Q: The target is the probable chemoreceptor glutamine deamidase CheD from Cloacimonadota bacterium.

Target sequence: MLDSYRKKVKIADVVIGESPVILTTYGLGSCVAVMVYDPVAKVGGMNHFLLPHASPAKKNDNQAKFSDTGISMLIEKVEELGARKERLVAKIAGGANMFPSLTKNAIGQKNIDAALKVLKEQGIRVLSSDIGGNWGRSVDFDLSNGMVTVRSYRAGVKEI

Starting minibinder: MEVVFSGPFESREAFLREVRRALPGVTDRQAEAFYDAARSNAESDGEREQEITTRDGRLRRYTIEASSYDGIYFISIVVEDDLRRLR

Predicted complex (target, then binder):
């Protein structure tokens, strides 16, 4: 029953749905999951993105990899499914620095900052977050009520 | 289900080093298979499940998700304990 309503959001992907779908993503290290939700229509979606922006000198076919294009795609897709942008709220998770000795640019924090900037520019309020740190996370997003459950072996289970 | 590690990797050597540290029950050959699976699926933003017997004799299911951009591989390895199934 509940398993037939679960949809996986892979790395570098955007998945949308409506109540009572549960969207699940795994493997959030430096990547960020952005969840948007229309609580009236009970429509939402998740983007699991890798980087803030594409390089200007590089072409890429998958717009879901980047915060700016991925969140824009997410918003468009939930609107096509019946969400109203003015009702959308957001939650975010991830953006860890798993290997601090190896990273100069703190990709996790840059992803967090980029997601917050895009959501602010889009007029979408962020209700809650579970970001940063140095541990991996998995996320369940329940479209029946907008609840986001974040799981990590270090920090346990947290509802946001 | 447990996230074992996740992160960007610029090289095969960096990936293998982190697998050896994070997954001590996995042999060098198995770690190389994880990297090969990740690399072969990264261009399509794909995933692959592998079931392996670790050094302690336990059969475990690992899901390897991969993507890449500008020469950097983003690889996540997730282990699932199959506690609900007797197989």
């Amino acid at each position: 029953m509940l398993d037939s309503y679960r949809k996986k959001v892979k790395i570098a992907d955007v998945v949308i749905g409506e109540s009572p779908v549960i969207l699940t993503t795994y493997g959030l290290g430096s990547c960020v999951a952005v969840m948007v939700y229309d609580p009236v229509a009970k429509v939402g979606g998740m983007n699991h993105f890798l980087l803030p922006h594409a390089s200007p000198a590089k072409k890429n076919d998958n717009q879901a990899k980047f915060s700016d294009t991925g969140i824009s795609m997410l918003i468009e897709k939930v609107e096509e499914l019946g969400a109203r942008k003015e009702r959308l709220v957001a939650k975010i998770a991830g953006g860890a620095n798993m290997f601090p000795s190896l990273t100069k640019n703190a990709i996790g924090q840059k992803n967090i900052d980029a997601a917050l900037k895009v959501l602010k520019e889009q007029g979408i309020r962020v209700l809650s977050s579970d970001i940063g740190g140095n541990w991996g996370r998995s996320v369940d997003f329940d479209l029946s009520n907008g609840m986001v459950t974040v799981r990590s072996y270090r920090a346990g289970v947290k509802e946001i | 289900m447990e996230v074992v590690f996740s992160g960007p990797f610029e090289s095969r050597e960096a990936f293998l080093r982190e697998v050896r540290r994070a997954l001590p029950g996995v042999t060098d050959r198995q770690a190389e298979a994880f990297y090969d699976a990740a690399r072969s699926n990264a261009e399509s933003d794909g995933e692959r499940e592998q079931e392996i017997t670790t050094r302690d004799g336990r059969l475990r299911r690992y899901t390897i998700e991969a993507s890449s951009y500008d020469g950097i591989y983003f690889i996540s390895i997730v282990v699932e304990d199959d506690l609900r199934r007797l197989r």

A: All structures and binding effects here are computed predictions, not measurements.

Q: The first step is S6->A + R39->E + E65->Q. Binder S6 hydrogen-bonds to the backbone of target G27 and G29, and R39 has no stable contact. E65 salt-bridges target K8 and hydrogen-bonds to the I11 backbone. Is affinity likely to rise or fall?

A: It is predicted to rise, making this the template for further mutations. Q65 rests against target I11 and hydrogen-bonds to the Y26 backbone, A6 only grazes its neighbors, and E39 stays clear. A neutral amide may suit this strand edge, though no mutation is isolated.

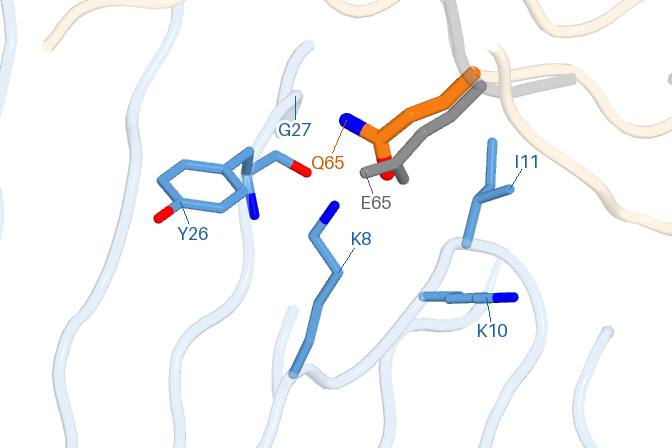
E65->Q near target K8, I11 and Y26, with the old side chain gray, the new one orange and target residues blue. Each close-up shows one of several predicted models, with close polar atoms joined by dashes; the discussion ignores those that don't recur across predictions.

Q: In E2->M + P8->K + S76->G, binder E2 brushes target Y153, strand residue P8 lies against I107, and strand residue S76 against G27. How is binding affected?

A: Very negatively, in the prediction, with no reliable pose. Lysine may suit I107 poorly, and glycine can destabilize a strand.

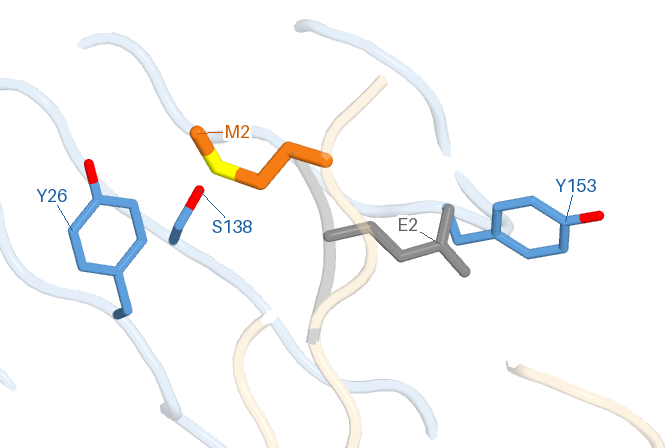
E2->M near target Y26, S138 and Y153.

Q: Binder A6 grazes target G27, G29, M98 and F99, while F74 packs against L50 and L51. True or false: A6->M + F74->M would favor binding.

A: False; it is predicted to disfavor binding. M74 only skims target L50, M6 skims S30, C31 and F99, and binder Q65 loses its hydrogen bond. Flexible methionine may cover the leucines less well than a ring, though either mutation could be responsible.

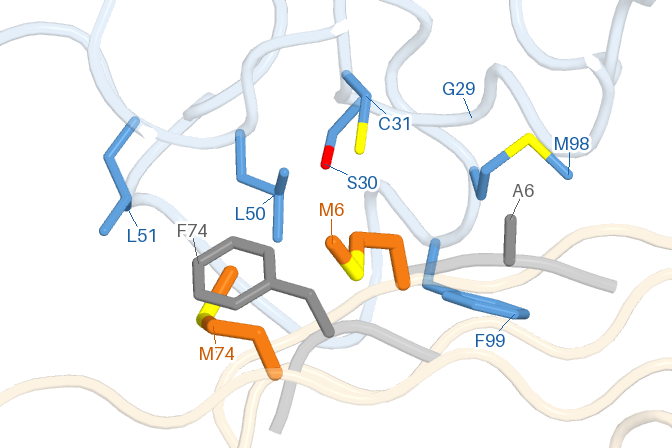
F74->M + A6->M near target L50, L51, S30 and F99.

Q: Next is E2->R + D45->G + Q65->E. Binder E2 brushes target Y153 and Q65 contacts I11 and Y26. Loop residue D45 touches target A12, hydrogen-bonds to N62 and salt-bridges K65. A stronger binder or a weaker one?

A: A much weaker one is predicted, and the pose shifts. R2 and G45 hold no contacts, while E65 pairs with target K8 again. Losing the aspartate anchor plausibly matters, as may reverting position 65.

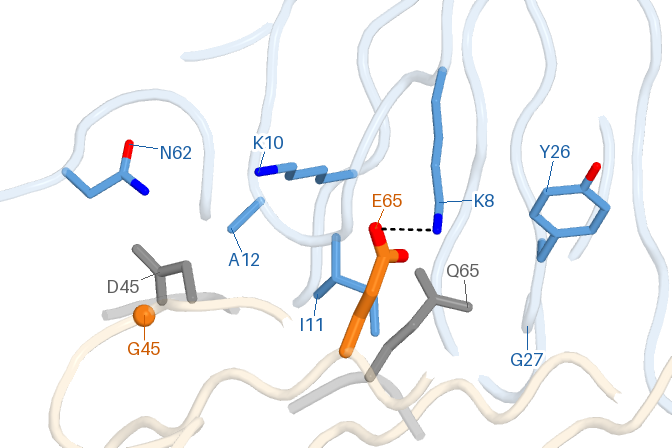
Q65->E + D45->G near target K8, I11, A12 and N62.

Q: Binder strand residue E47 salt-bridges target K8, which T63 only grazes. With E47->D + T63->L, is binding tightened or loosened?

A: Tightened, by the look of the model, and this becomes the template. The shorter D47 keeps the salt bridge and L63 still only grazes target K8, while binder R85 nears the like-charged target R151. These contacts don't explain the gain.

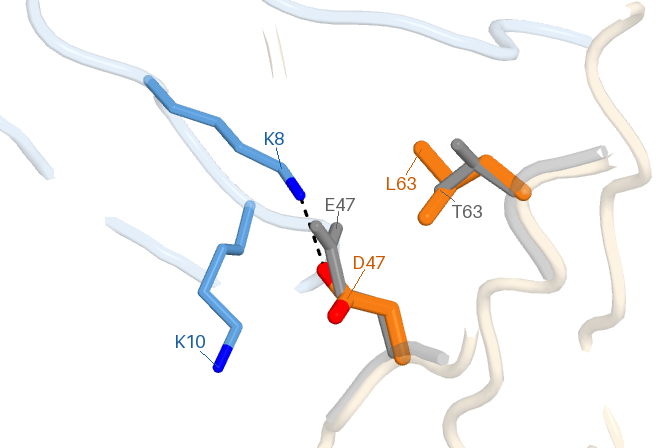
E47->D + T63->L near target K8 and K10.

Q: Binder L86, in the terminal loop, leans on target Y26. Statement: L86->Y would impair recognition. True?

A: Not true; predicted recognition stays steady, and the template is unchanged. Y86 has no lasting contact, suggesting the leucine contributes little.

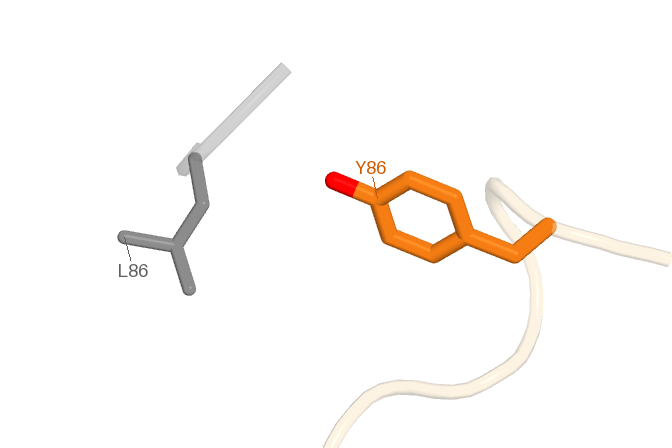
L86->Y, with the old binder superimposed on the new pose and no target residue close enough to draw.

Q: Binder V3, on the first strand, has no stable contact in the template. Is V3->R likely to gain or lose affinity?

A: It is predicted to gain, and is carried forward. R3 packs against target Y153, and binder S76 gains a hydrogen bond to the target G27 backbone. Arginine's length and flat, charged tip probably let it reach a ring that valine misses.

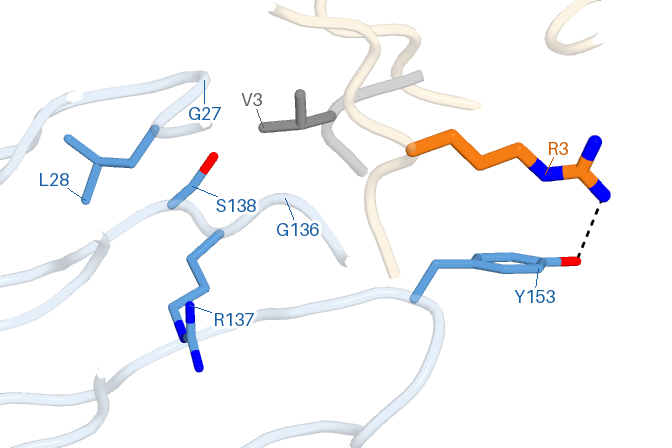
V3->R near target G136, R137 and Y153.

Q: Binder R3 rests on target Y153, helix residue E18 on F99, and L63 now on Y26. What does R3->I + E18->M + L63->A do to binding?

A: It sharply weakens predicted binding. I3 touches target G136 instead, A63 loses contact, and M18 meets F99 and L102. Giving up contacts with both tyrosines may outweigh anything methionine adds.

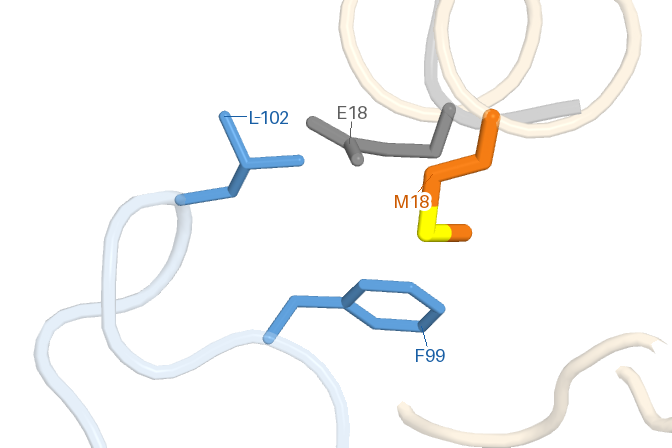
E18->M near target F99 and L102.

Q: Binder E2 now touches target Y26, hydrogen-bonds to S138 and Y153, and salt-bridges R151. S68 makes a backbone hydrogen bond to target K65. Y69 packs against target L51, K58 and F66 and hydrogen-bonds to the S55 backbone. True or false: E2->M + S68->D + Y69->T would favor binding.

A: False; predicted binding is far worse. M2 lies along target R137, S138 and S152 without those polar bonds. D68 keeps the backbone bond, but T69 reaches only L51 and F66. The lost charge pair and smaller side chain at 69 are both suspects.

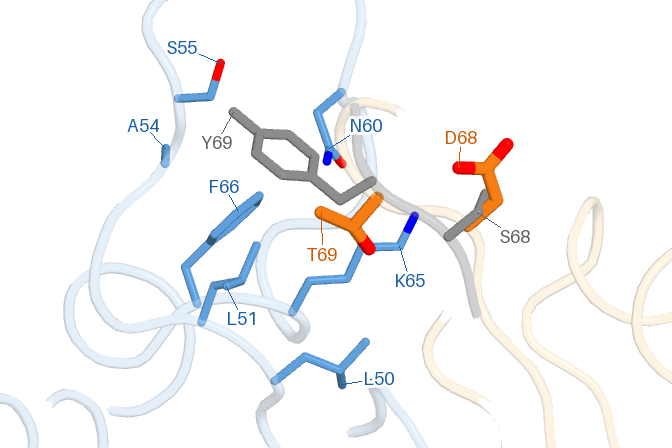
Y69->T + S68->D near target L51, S55, K65 and F66.

Q: Binder A14, on the first helix, makes no lasting contact. Is A14->E a stronger binder or a weaker one?

A: Neither; it is predicted to bind equivalently and isn't kept. E14 just brushes target L102, so this position probably lies at the rim.

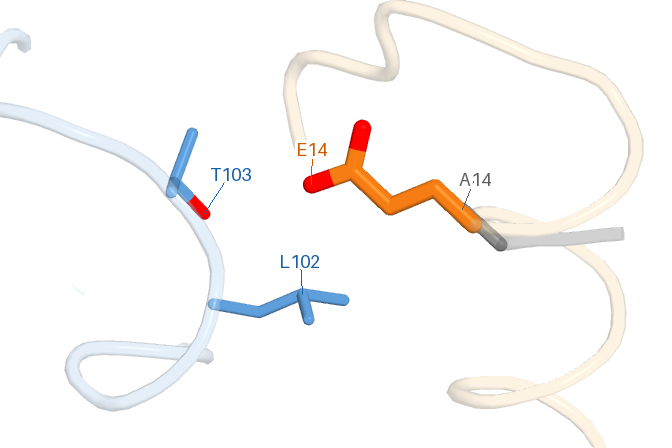
A14->E near target L102 and T103.

Q: Consider E2->Y + E10->T + Q65->L + S67->W. Binder E2 pairs with target R151 and E10 with K104. Q65 contacts target I11 and Y26, and S67 sits against I11 and L50. Tightened or loosened?

A: Greatly loosened, the prediction suggests, and no dependable pose emerges. Neither salt bridge is possible now, and tryptophan may be too large for serine's place.

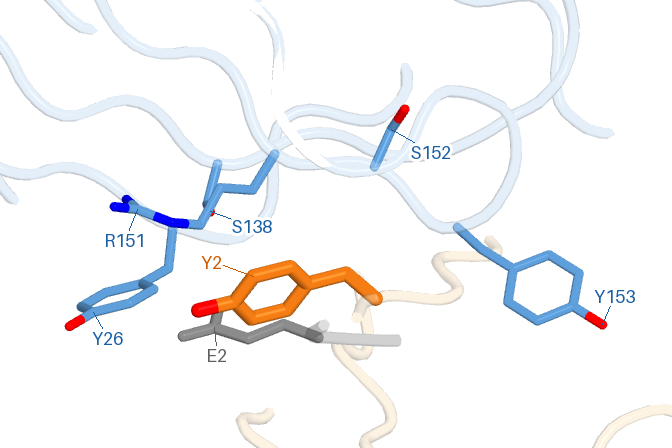
E2->Y near target S138, R151 and Y153.

Q: Binder P8 grazes target S30 and I107, F9 packs against F99, Y69 against L51, K58 and F66, and S76 hydrogen-bonds to G27. Statement: P8->S + F9->V + Y69->E + S76->Y would impair recognition. True?

A: True; severe impairment is predicted, with no trustworthy pose. Removing aromatic rings from hydrophobic patches could be the cause, as could crowding target G27.

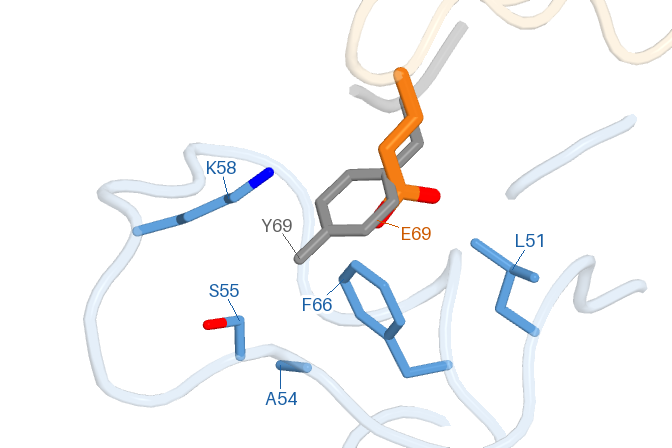
Y69->E near target L51, K58 and F66, with the variant superimposed on the earlier design's pose.

Q: Binder E2 pairs with target R151, A6 skims the G27 and F99 region, and D45 pairs with target K65. Should E2->F + A6->M + D45->K gain or lose affinity?

A: It is expected to lose a great deal, and its placement is uncertain. K45 would face a like charge, F2 cannot form a salt bridge, and M6 may be too bulky.

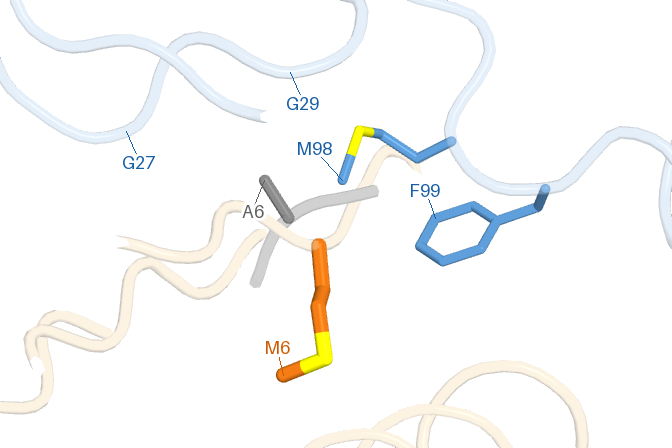
A6->M near target G27, G29, M98 and F99.

Q: Binder M1 lies against target Y153 and G156. How does M1->P affect binding?

A: It doesn't, really, in the prediction, so the template stays. P1 merely brushes target Y153, suggesting methionine's contacts are dispensable.

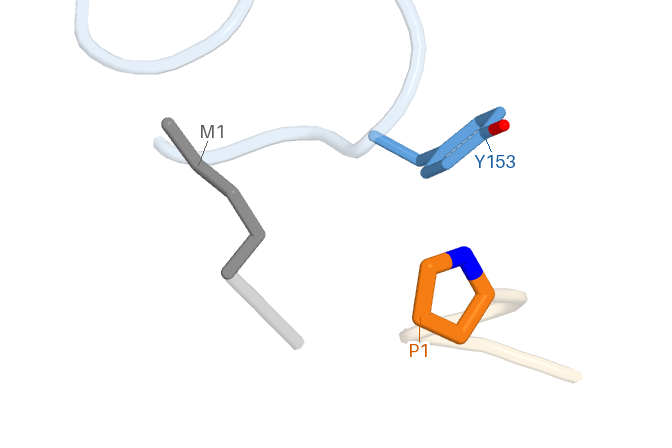
M1->P near target Y153, with the old binder superimposed on the new pose.

Q: Binder E10 pairs with target K104, L63 and V78 rest on Y26, and S67 on I11 and L50. True or false: E10->I + L63->F + S67->Q + V78->A would favor binding.

A: False; predicted binding falls steeply, and the pose is unresolved. Altered packing around target Y26, crowding at binder position 67 or the missing charge could each contribute.

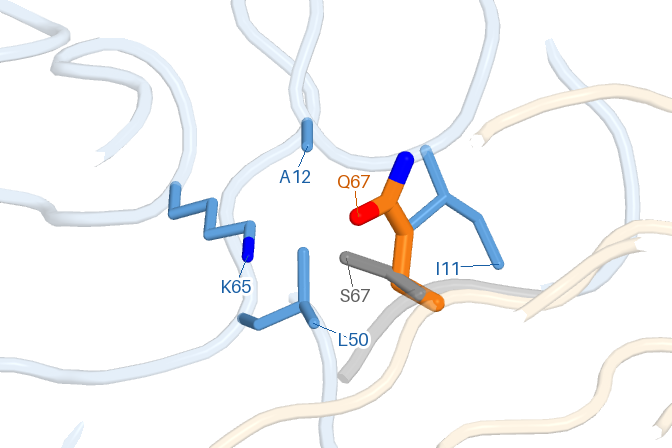
S67->Q near target I11, A12, L50 and K65.

Q: In M1->P + A22->S + Q30->N + N41->L, binder M1 touches target Y153 and G156, while the helix residues A22, Q30 and N41 have no stable contacts. Stronger or weaker?

A: Stronger, as modeled, and it becomes the template. P1 now packs against target R151, S152, G156 and V157, S22 grazes F99, and N30 and L41 stay clear. Binder F9 gains target L102 and D47 gains K10, while Y69 loses its hydrogen bond. Since M1->P alone is neutral, the helix mutations probably contribute, perhaps by subtly reseating the binder.

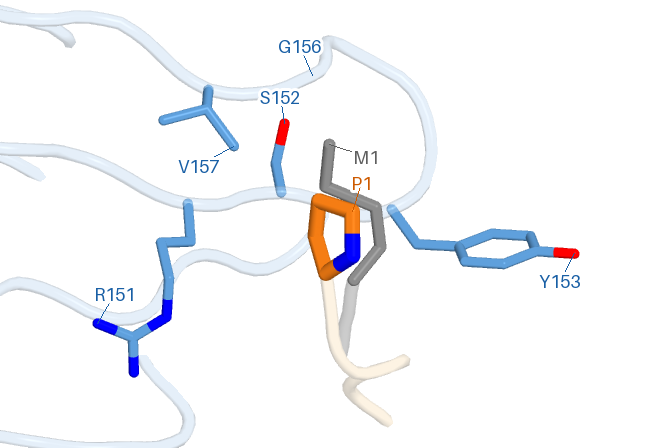
M1->P near target R151, S152, G156 and V157.

Q: Which design is best overall?

A: That last one, predicted to bind far better than the start, with a confidently modeled interface.

Final sequence: PERVFAGPFESREAFLREVRRSLPGVTDRNAEAFYDAAESLAESDGDREQEITTRDGRLRRYLIQASSYDGIYFISIVVEDDLRRLR

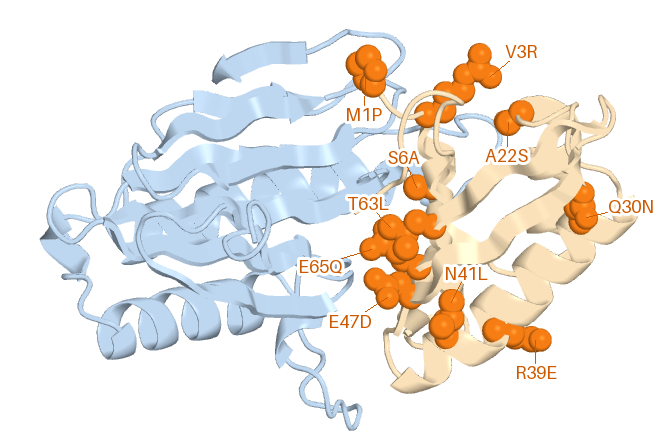
The final complex, with the target pale blue, the binder pale orange and side chains that differ from the start as orange spheres.

Q: What does this target want from a binder?

A: The predictions favor acids facing its basic residues: binder E2 at target R151, D45 at K65, D47 at K8 and D70 at K58. They also favor aromatic cover for its hydrophobic patches, with binder F5 and F9 on target F99, and Y69 and F74 around L50, L51 and F66.

Along the target's Y26 and G27, the preferred design uses nonpolar L63 and V78, with Q65 and S76 hydrogen-bonding to the backbone. Binder R3, reaching target Y153, is the only mutation predicted to help on its own, while positions 1, 14 and 86 tolerate the swaps tried.

The predictions argue against removing the acids at binder positions 2 and 45, replacing the rings at 9, 69 and 74, or adding bulk at 6, 67 and 76. Those warnings come from combined mutations, so each position's share remains uncertain.